Scientist: The target is the IrrE N-terminal-like domain-containing protein from Desulfosporosinus metallidurans: MIKGRTNWTIAHELGHIILNHFIEFDIDNLNDEEHDILDREAEIFARELLMPREWVKSNCEHPLTISILAKLKNLFDVSWQAITYRLDELNIYSKDYVLSLHEARKIEKET

The starting design is a 73-residue minibinder: SEEERRERITPLFREFVANRQPILVPAGFRSAEEIVAHFREILQALVDSGRLDPELAEELIEHAREIAEEYFQ

This is the structural model for those sequences.
Amino acid sequence: MIKGRTNWTIAHELGHIILNHFIEFDIDNLNDEEHDILDREAEIFARELLMPREWVKSNCEHPLTISILAKLKNLFDVSWQAITYRLDELNIYSKDYVLSLHEARKIEKET
Amino acid sequence: SEEERRERITPLFREFVANRQPILVPAGFRSAEEIVAHFREILQALVDSGRLDPELAEELIEHAREIAEEYFQ
């Protein structure tokens, strides 16, 4: 099990460094909008690095279930939000569809 | 500087490969070449969009290859 620093954190920091964010910008004086832009760029880099398009496609079984989603999440060692976003970003399953799977499971457990 | 950026990337990339190698092999990644090919694809996209110098990209890819080969047989 990975302790301390997650793969997401590592990939995100790599994104900032490769995109030269710390050198080209005064990160201590960014406004909220500037911070969001740089963070978005680093997040894009991290998603590409951690969840390669072809690996996601080849490992995503259909039709998607919570069990399959959990396998994908564990395979790539990312958060539920990250794998959900990536599936939508790649046009494999929409964010709304994936969220509906979570909602359906929650209702089942309550009954 | 370019050298400074490379020095900051090295320990992070080493940690990334070390953390991912136990996960990646069961998932079907069996070689340093597969990791490098993926990293090259990402960096090439940045080069194509004007965000990364092509010569720096090639240096980072070769550095990543050296690191990945430390963890794969």
């Amino acid at each position: 099990m990975i302790k301390g620093r997650t793969n997401w954190t590592i990939a995100h920091e790599l994104g900032h460094i490769i995109l030269n964010h710390f050198i080209e910008f005064d990160i201590d004086n960014l406004n909220d909008e500037e911070h969001d832009i740089l963070d978005r760029e680093a997040e894009i880099f991290a998603r590409e690095l951690l969840m390669p398009r072809e690996w996601v496609k080849s490992n995503c079984e259909h039709p998607l279930t919570i069990s399959i989603l959990a396998k994908l999440k564990n395979l790539f060692d990312v958060s539920w939000q990250a794998i959900t976003y990536r599936l939508d970003e790649l046009n494999i399953y929409s964010k709304d569809y994936v969220l509906s799977l979570h909602e359906a499971r929650k209702i089942e457990k309550e009954t | 500087s370019e050298e400074e950026r490379r020095e900051r990337i090295t320990p992070l990339f080493r940690e990334f490969v070390a953390n991912r190698q136990p996960i990646l092999v069961p998932a079907g990644f069996r070689s340093a070449e597969e990791i490098v090919a993926h990293f090259r694809e990402i960096l090439q996209a940045l080069v194509d969009s004007g965000r990364l110098d092509p010569e720096l990209a090639e240096e980072l890819i070769e550095h990543a290859r050296e690191i990945a080969e430390e963890y794969f047989q």

How does it sit?

Colleague: Two binder helices lie against a largely hydrophobic surface. The first runs from the target's Ile17 and Leu14 past Leu50 to Trp55 and Leu75, while the second covers its Ile18, Phe45 and Leu49. The structures and binding changes we discuss are all model predictions, not measurements.

Scientist: With that design as the reference, what do Leu12→Ile and Glu15→Asp do?

Colleague: Leu12 rests on the target's Glu13 and Leu14, and Glu15 touches its Ile10 and forms a salt bridge with its Arg5. The pair is computed to be strongly unfavorable, with no reliable pose. Aspartate may be too short for the bridge, and isoleucine's branch near the backbone may fit poorly.

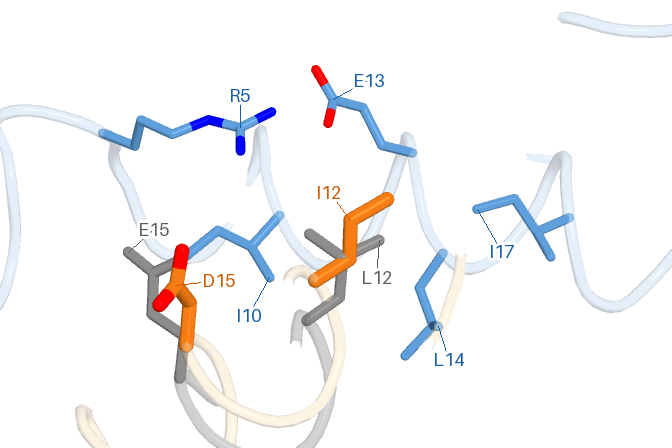
Leu12→Ile and Glu15→Asp near target Arg5, Ile10, Glu13 and Leu14, with old side chains gray, new ones orange and target residues blue. Dashes in these pictures mark polar contacts in a single prediction; the text follows the consensus of the predictions, so the two can differ.

Scientist: What about the binder's Arg5→Leu with Ile42→Arg?

Colleague: Arg5 lies against target Ile17 and hydrogen-bonds to Asn20, while Ile42 sits on target Phe45, Glu48 and Leu49. This round is computed to be highly unfavorable, and the binder's placement becomes uncertain. Burying a charge on that mostly nonpolar patch is a plausible cause, though neither swap is isolated.

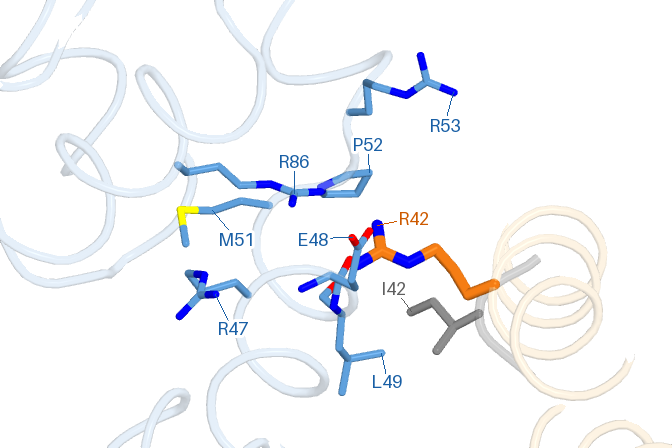
Ile42→Arg, laid onto the earlier pose, near target Glu48, Leu49 and Pro52.

Scientist: And Ser1→Gly with Leu46→Asp?

Colleague: Ser1 only grazes the target's Ile23, whereas Leu46 covers its Leu19 and Phe45. The computed effect is very unfavorable, with no dependable complex. I suspect the aspartate, which would shed water without finding a polar partner.

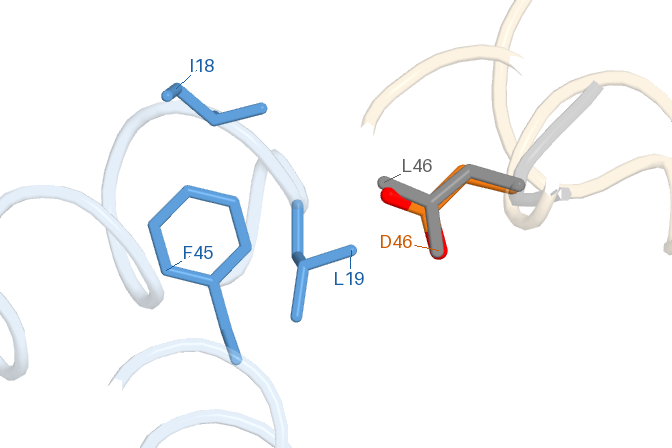
Leu46→Asp beside target Ile18, Leu19 and Phe45.

Scientist: How do Glu34→Ala and Ile42→Leu fare?

Colleague: Glu34 has no steady partner, and Ile42 is on the patch around target Phe45. The result is computed to be about neutral, so the reference stays. Leu42 keeps the same contacts, Ala34 brushes target Trp55, and the binder's Arg5 gains a hydrogen bond to the target's Ile18 backbone. Position 42 seems to accept a similarly sized hydrophobic residue.

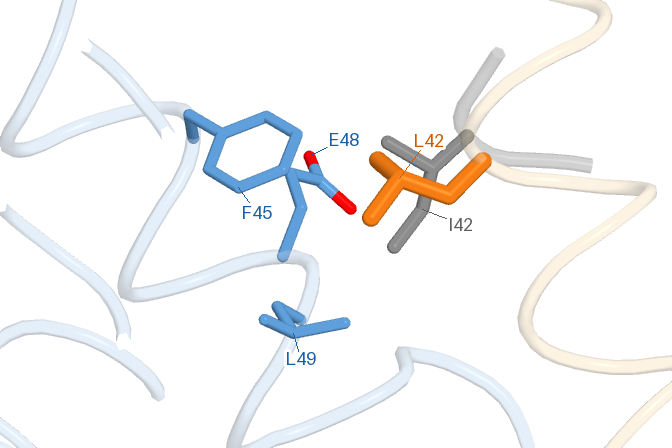
Ile42→Leu against target Phe45, Glu48 and Leu49.

Scientist: Take Phe13→Arg with Ala27→Ile.

Colleague: Phe13 lightly touches target Leu14, and Ala27 meets target Leu75. Together the swaps are computed to be sharply unfavorable, leaving no trustworthy pose. Arginine puts charge near a leucine, and isoleucine may crowd a space suited to alanine.

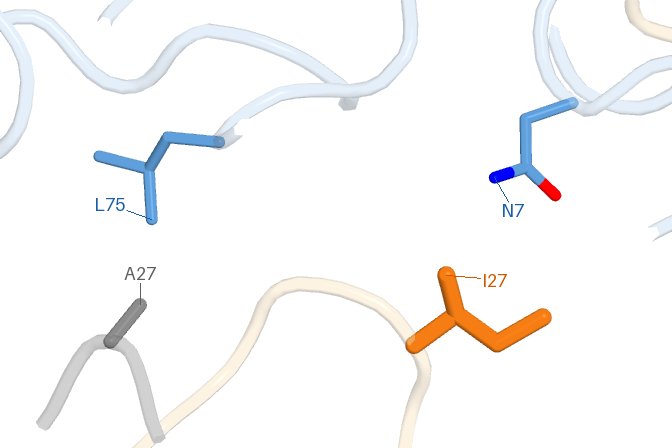
Ala27→Ile, laid onto the earlier pose, with target Asn7 and Leu75.

Scientist: What happens with Ile42→Asn and Leu43→Ile?

Colleague: Ile42 covers target Phe45, Glu48 and Leu49, and Leu43 leans on target Ile18. A large unfavorable change is computed, and the complex is poorly defined. Asparagine, like arginine earlier, brings polarity where leucine is tolerated, although the new branching at 43 may contribute.

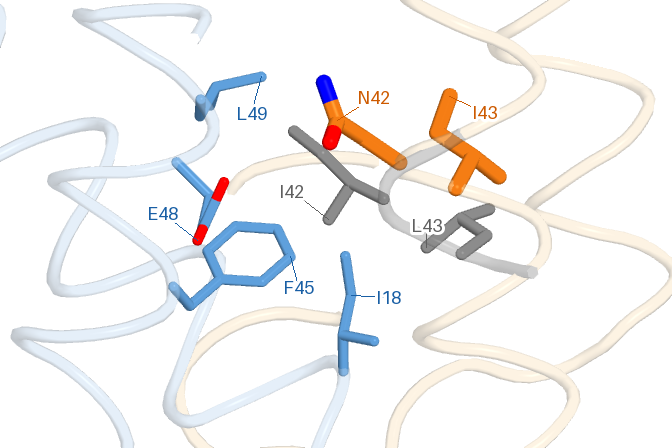
Ile42→Asn and Leu43→Ile, laid onto the earlier pose, near target Ile18, Phe45, Glu48 and Leu49.

Scientist: And Phe39→Leu with Leu43→His?

Colleague: Both original residues contact the target's Ile18. The combination is computed to be heavily unfavorable, with no convincing placement. A smaller side chain beside a more polar one probably weakens the hydrophobic cover there.

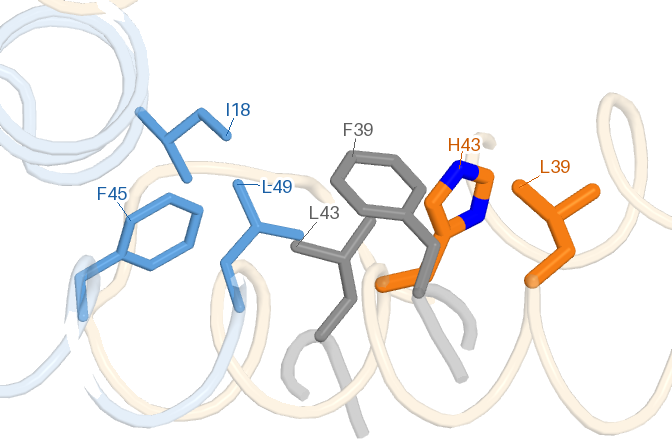
Phe39→Leu and Leu43→His, laid onto the earlier pose, near target Ile18, Phe45 and Leu49.

Scientist: What about Arg8→Lys and Phe16→Ser?

Colleague: Arg8 lies along the target's Ile17 and Phe22, and Phe16 against its Leu49 and Leu50. This is computed to be unfavorable. No reliable pose emerges, so I can't say which altered contact matters in this combination.

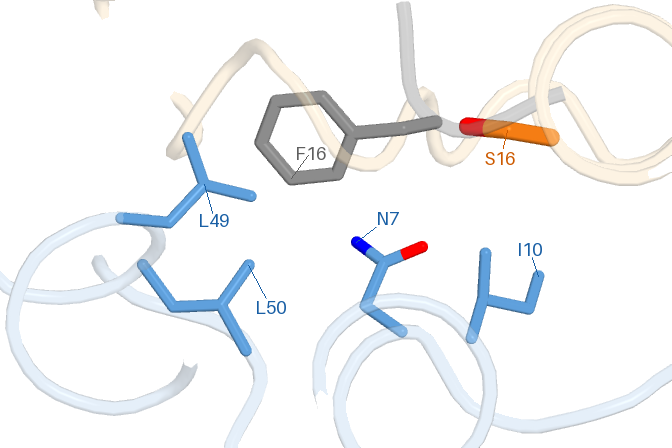
Phe16→Ser near target Asn7, Ile10, Leu49 and Leu50.

Scientist: Suppose the binder takes Arg5→Val and Arg20→Gln.

Colleague: Arg5 contacts target Ile17 and Asn20. Arg20 touches target Asn7 and hydrogen-bonds to the backbone at Leu50 and Phe76. The round is computed to be favorable and becomes the reference. Yet Val5 only skims target Ile17, Asn20 and Ile23, and Gln20 skims Asn7 and Leu50. The binder's Ile23 and Leu24 also lose target Asp77 and Trp55, respectively. The contacts don't explain the gain.

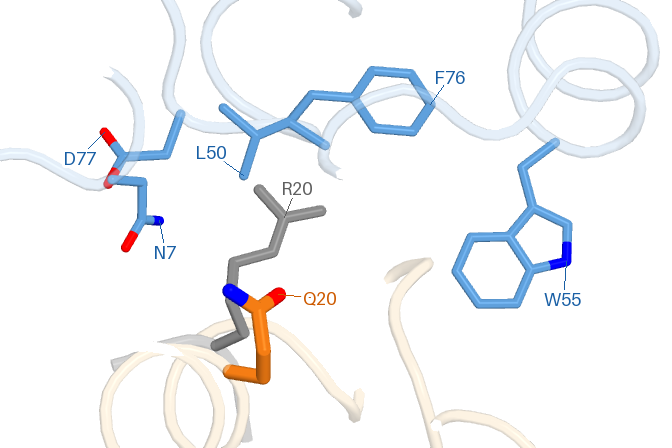
Arg20→Gln near target Asn7, Leu50, Phe76 and Asp77.

Scientist: On that reference, what do Phe16→Ser and Pro26→Glu do?

Colleague: Phe16 still sits on target Leu49 and Leu50, and Pro26 touches target Leu75. They are computed to be strongly favorable, and both carry forward. Ser16 has only slight contact with target Ile10 and Leu49, while Glu26 keeps Leu75. Binder Gln20 settles onto target Leu50 and Leu24 onto Pro52, though some contacts elsewhere go, including Arg8's with target Phe22.

Removing proline may regularize the helix, and serine may let it seat differently. Since Ser16 also appears in an unfavorable round, its value may depend on the accompanying changes.

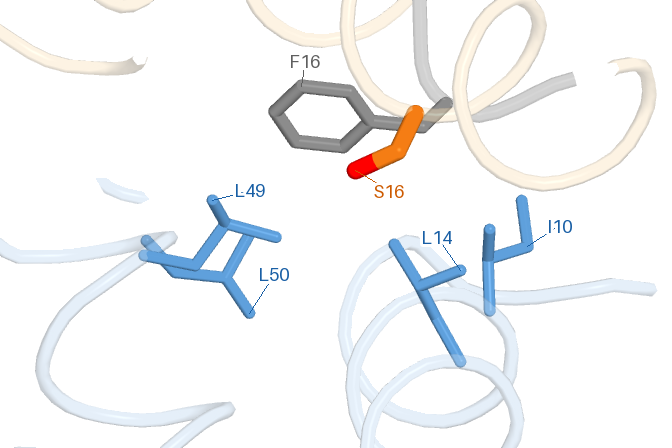
Phe16→Ser near target Ile10, Leu14, Leu49 and Leu50.

Scientist: What if Ser16→Phe comes with Ala27→Val?

Colleague: Ser16 makes only those light contacts. Ala27 now nestles among target Trp55, Leu75 and Phe76, its backbone hydrogen-bonded to Asn59. The computed outcome is very unfavorable. Phe16 regains target Leu49 and Leu50, but Val27 keeps only Leu75, and binder Gln20 and Leu24 lose their new packing. Extra bulk at either site could be holding the helix away.

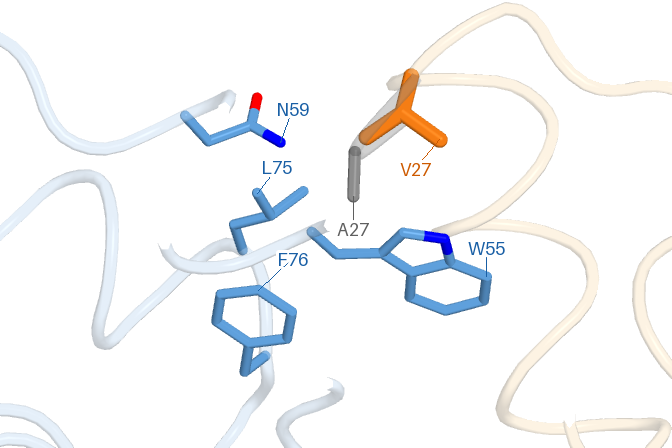
Ala27→Val among target Trp55, Asn59, Leu75 and Phe76.

Scientist: How about Leu24→Phe and Phe29→Ala?

Colleague: Leu24 touches the target's Pro52, and Phe29 its Pro52 and Trp55. This pair is computed to be favorable, giving a new reference. Phe24 spans target Leu50, Pro52 and Trp55, while Ala29 keeps Trp55, although binder Gly28 loses a backbone hydrogen bond to that tryptophan. The aromatic ring effectively moves from loop to helix, where it may fill the site better.

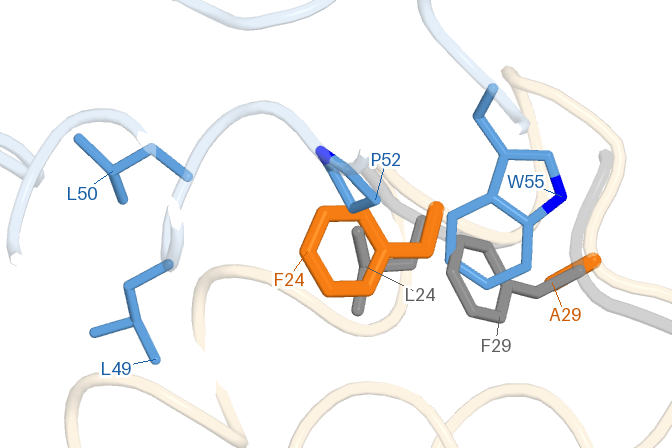
Leu24→Phe and Phe29→Ala around target Leu49, Leu50, Pro52 and Trp55.

Scientist: Then Phe24→Tyr with Phe39→Arg?

Colleague: Phe24 has the contacts just described, and Phe39 now rests on target Leu49. The swaps are computed to be unfavorable. Tyr24 hydrogen-bonds to the target's Leu49 backbone but stops packing on Leu50, and Arg39 hardly reaches Leu49. Binder Gln20 and His38 lose their hydrogen bonds to the target backbone. The added polarity seems to displace more than it supplies.

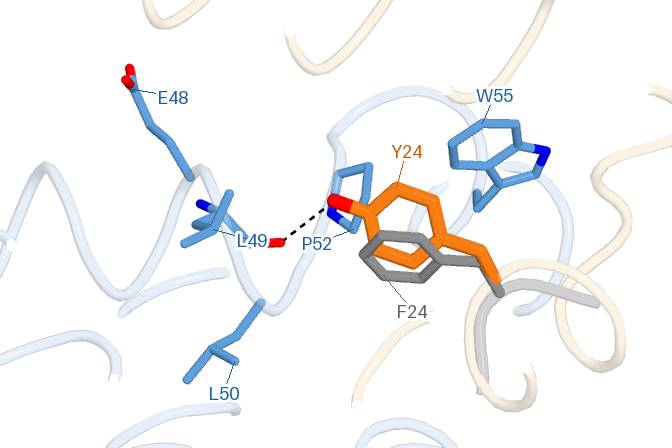
Phe24→Tyr near target Leu49, Leu50, Pro52 and Trp55.

Scientist: What do Glu26→Lys and Ala27→Phe give?

Colleague: Glu26 lies on target Leu75, with Ala27 in its niche by Trp55 and Phe76. They are computed to be markedly unfavorable, a large drop. Lys26 nearly loses Leu75. Phe27 still touches its target neighbors, but its backbone bond to Asn59 disappears, as does Gln20's bond to target Leu50. The ring may wedge the surfaces apart, though the charge reversal could also matter.

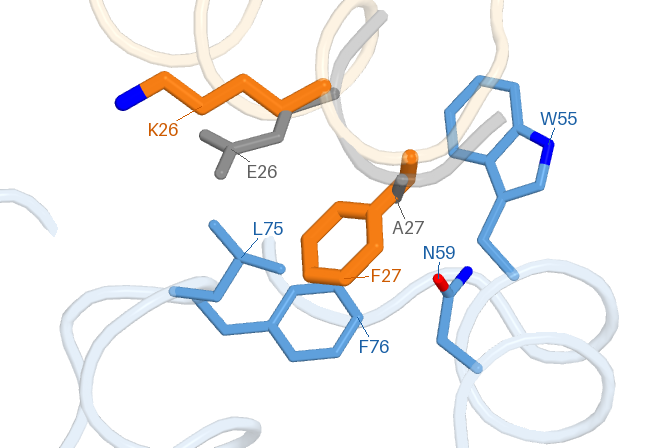
Ala27→Phe and Glu26→Lys near target Trp55, Asn59, Leu75 and Phe76.

Scientist: And Val5→Arg with Ala29→Phe?

Colleague: Val5 just brushes target Ile17, and Ala29 touches target Trp55. Restoring the original residues is computed to be highly unfavorable. The binder's Arg5 hydrogen-bonds to target Asn20 and the Ile17 and Ile18 backbone, and Phe29 covers Pro52 and Trp55. However, binder Phe24 loses Trp55, Ala27 loses Leu75, and Gln20 loses its Leu50 bond. The two phenylalanines may compete for one site.

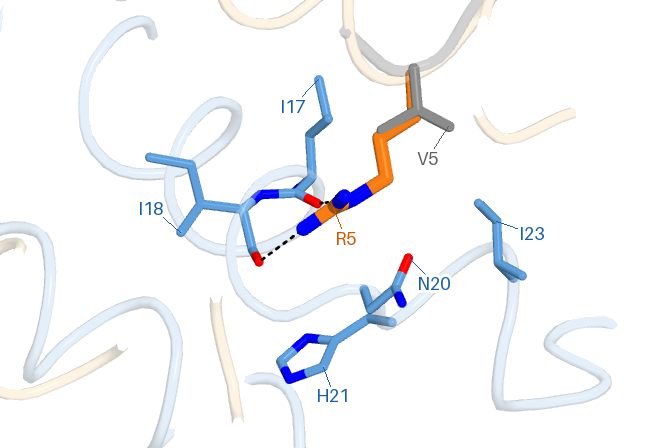
Val5→Arg near target Ile17, Ile18, Asn20 and Ile23.

Scientist: What about Gln20→Leu and Leu52→Phe?

Colleague: Gln20 touches target Leu50 and hydrogen-bonds to its backbone, while Leu52 grazes target Ile18. The computed result is essentially unchanged, and the reference stands. Leu20 contacts target Asn7, Leu49 and Leu50, and Phe52 contacts Ile18 and Phe22, but binder Arg51 lets go of target Leu19. Added packing perhaps offsets the lost hydrogen bonds.

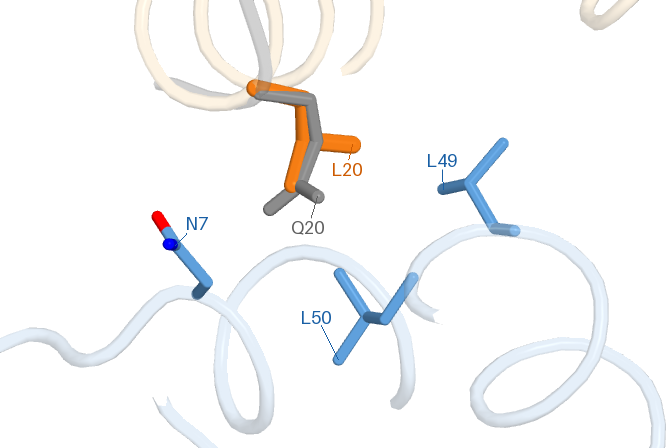
Gln20→Leu beside target Asn7, Leu49 and Leu50.

Scientist: And Ser16→Leu with Gly28→Glu?

Colleague: Ser16 skims target Ile10 and Leu49, and Gly28 skims target Trp55. This round is computed to be severely unfavorable, with no credible pose. Leucine may crowd position 16, or the loop may need glycine's backbone freedom.

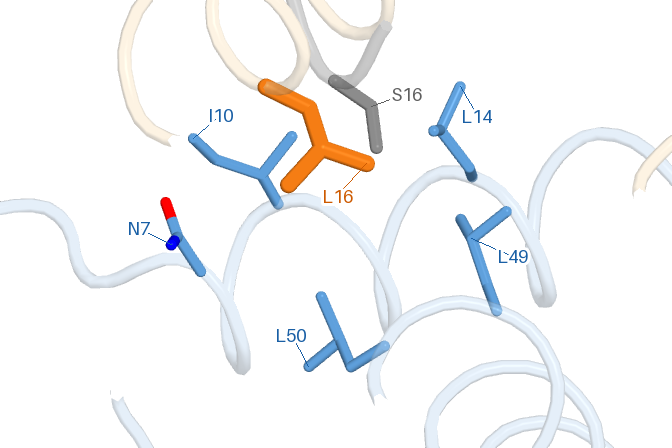
Ser16→Leu near target Asn7, Ile10, Leu14, Leu49 and Leu50.

Scientist: Which design comes out best overall?

Colleague: The one carrying Arg5→Val, Phe16→Ser, Arg20→Gln, Leu24→Phe, Pro26→Glu and Phe29→Ala. It is computed to be far more favorable than the start, with a confidently predicted interface. Its sequence is: SEEEVRERITPLFRESVANQQPIFVEAGARSAEEIVAHFREILQALVDSGRLDPELAEELIEHAREIAEEYFQ

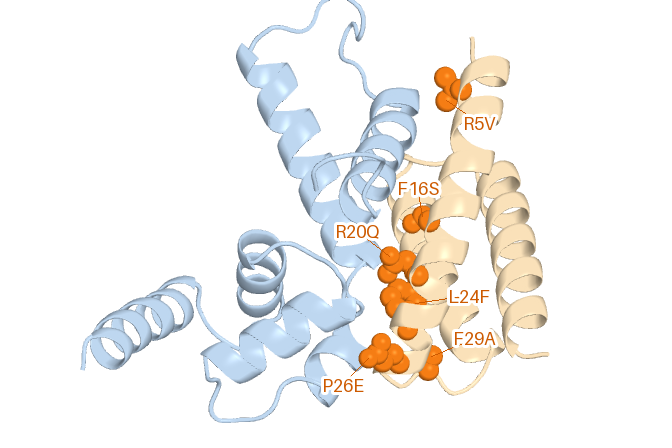
The final complex, with the target pale blue, the binder pale orange and side chains that differ from the start as orange spheres.

Scientist: So what does this target want from a binder?

Colleague: The predictions favor hydrophobic cover along its nonpolar surface. Binder Ile9, Leu12 and Phe13 gather around target Leu14, while Phe39, Ile42 and Leu46 cover target Leu49 and Phe45, with leucine also tolerated at 42. Near target Pro52 and Trp55, they favor phenylalanine at binder position 24 paired with alanine at 29. They also favor a small Ala27 against target Leu75 and Phe76, and Ser16 in the company of Gln20 and Glu26.

The favored design keeps polar anchors too: binder Glu15 and Arg51 pair with target Arg5 and Glu41, and Gln20 and His38 bond to the target backbone at Leu50 and Leu49.

The predictions argue against charged or polar side chains at binder positions 39, 42 and 46, added bulk at 27, and large rings at both 24 and 29. Because the swaps come in pairs, these preferences are inferences, but they point toward a close overall fit more than extra contacts from any one residue.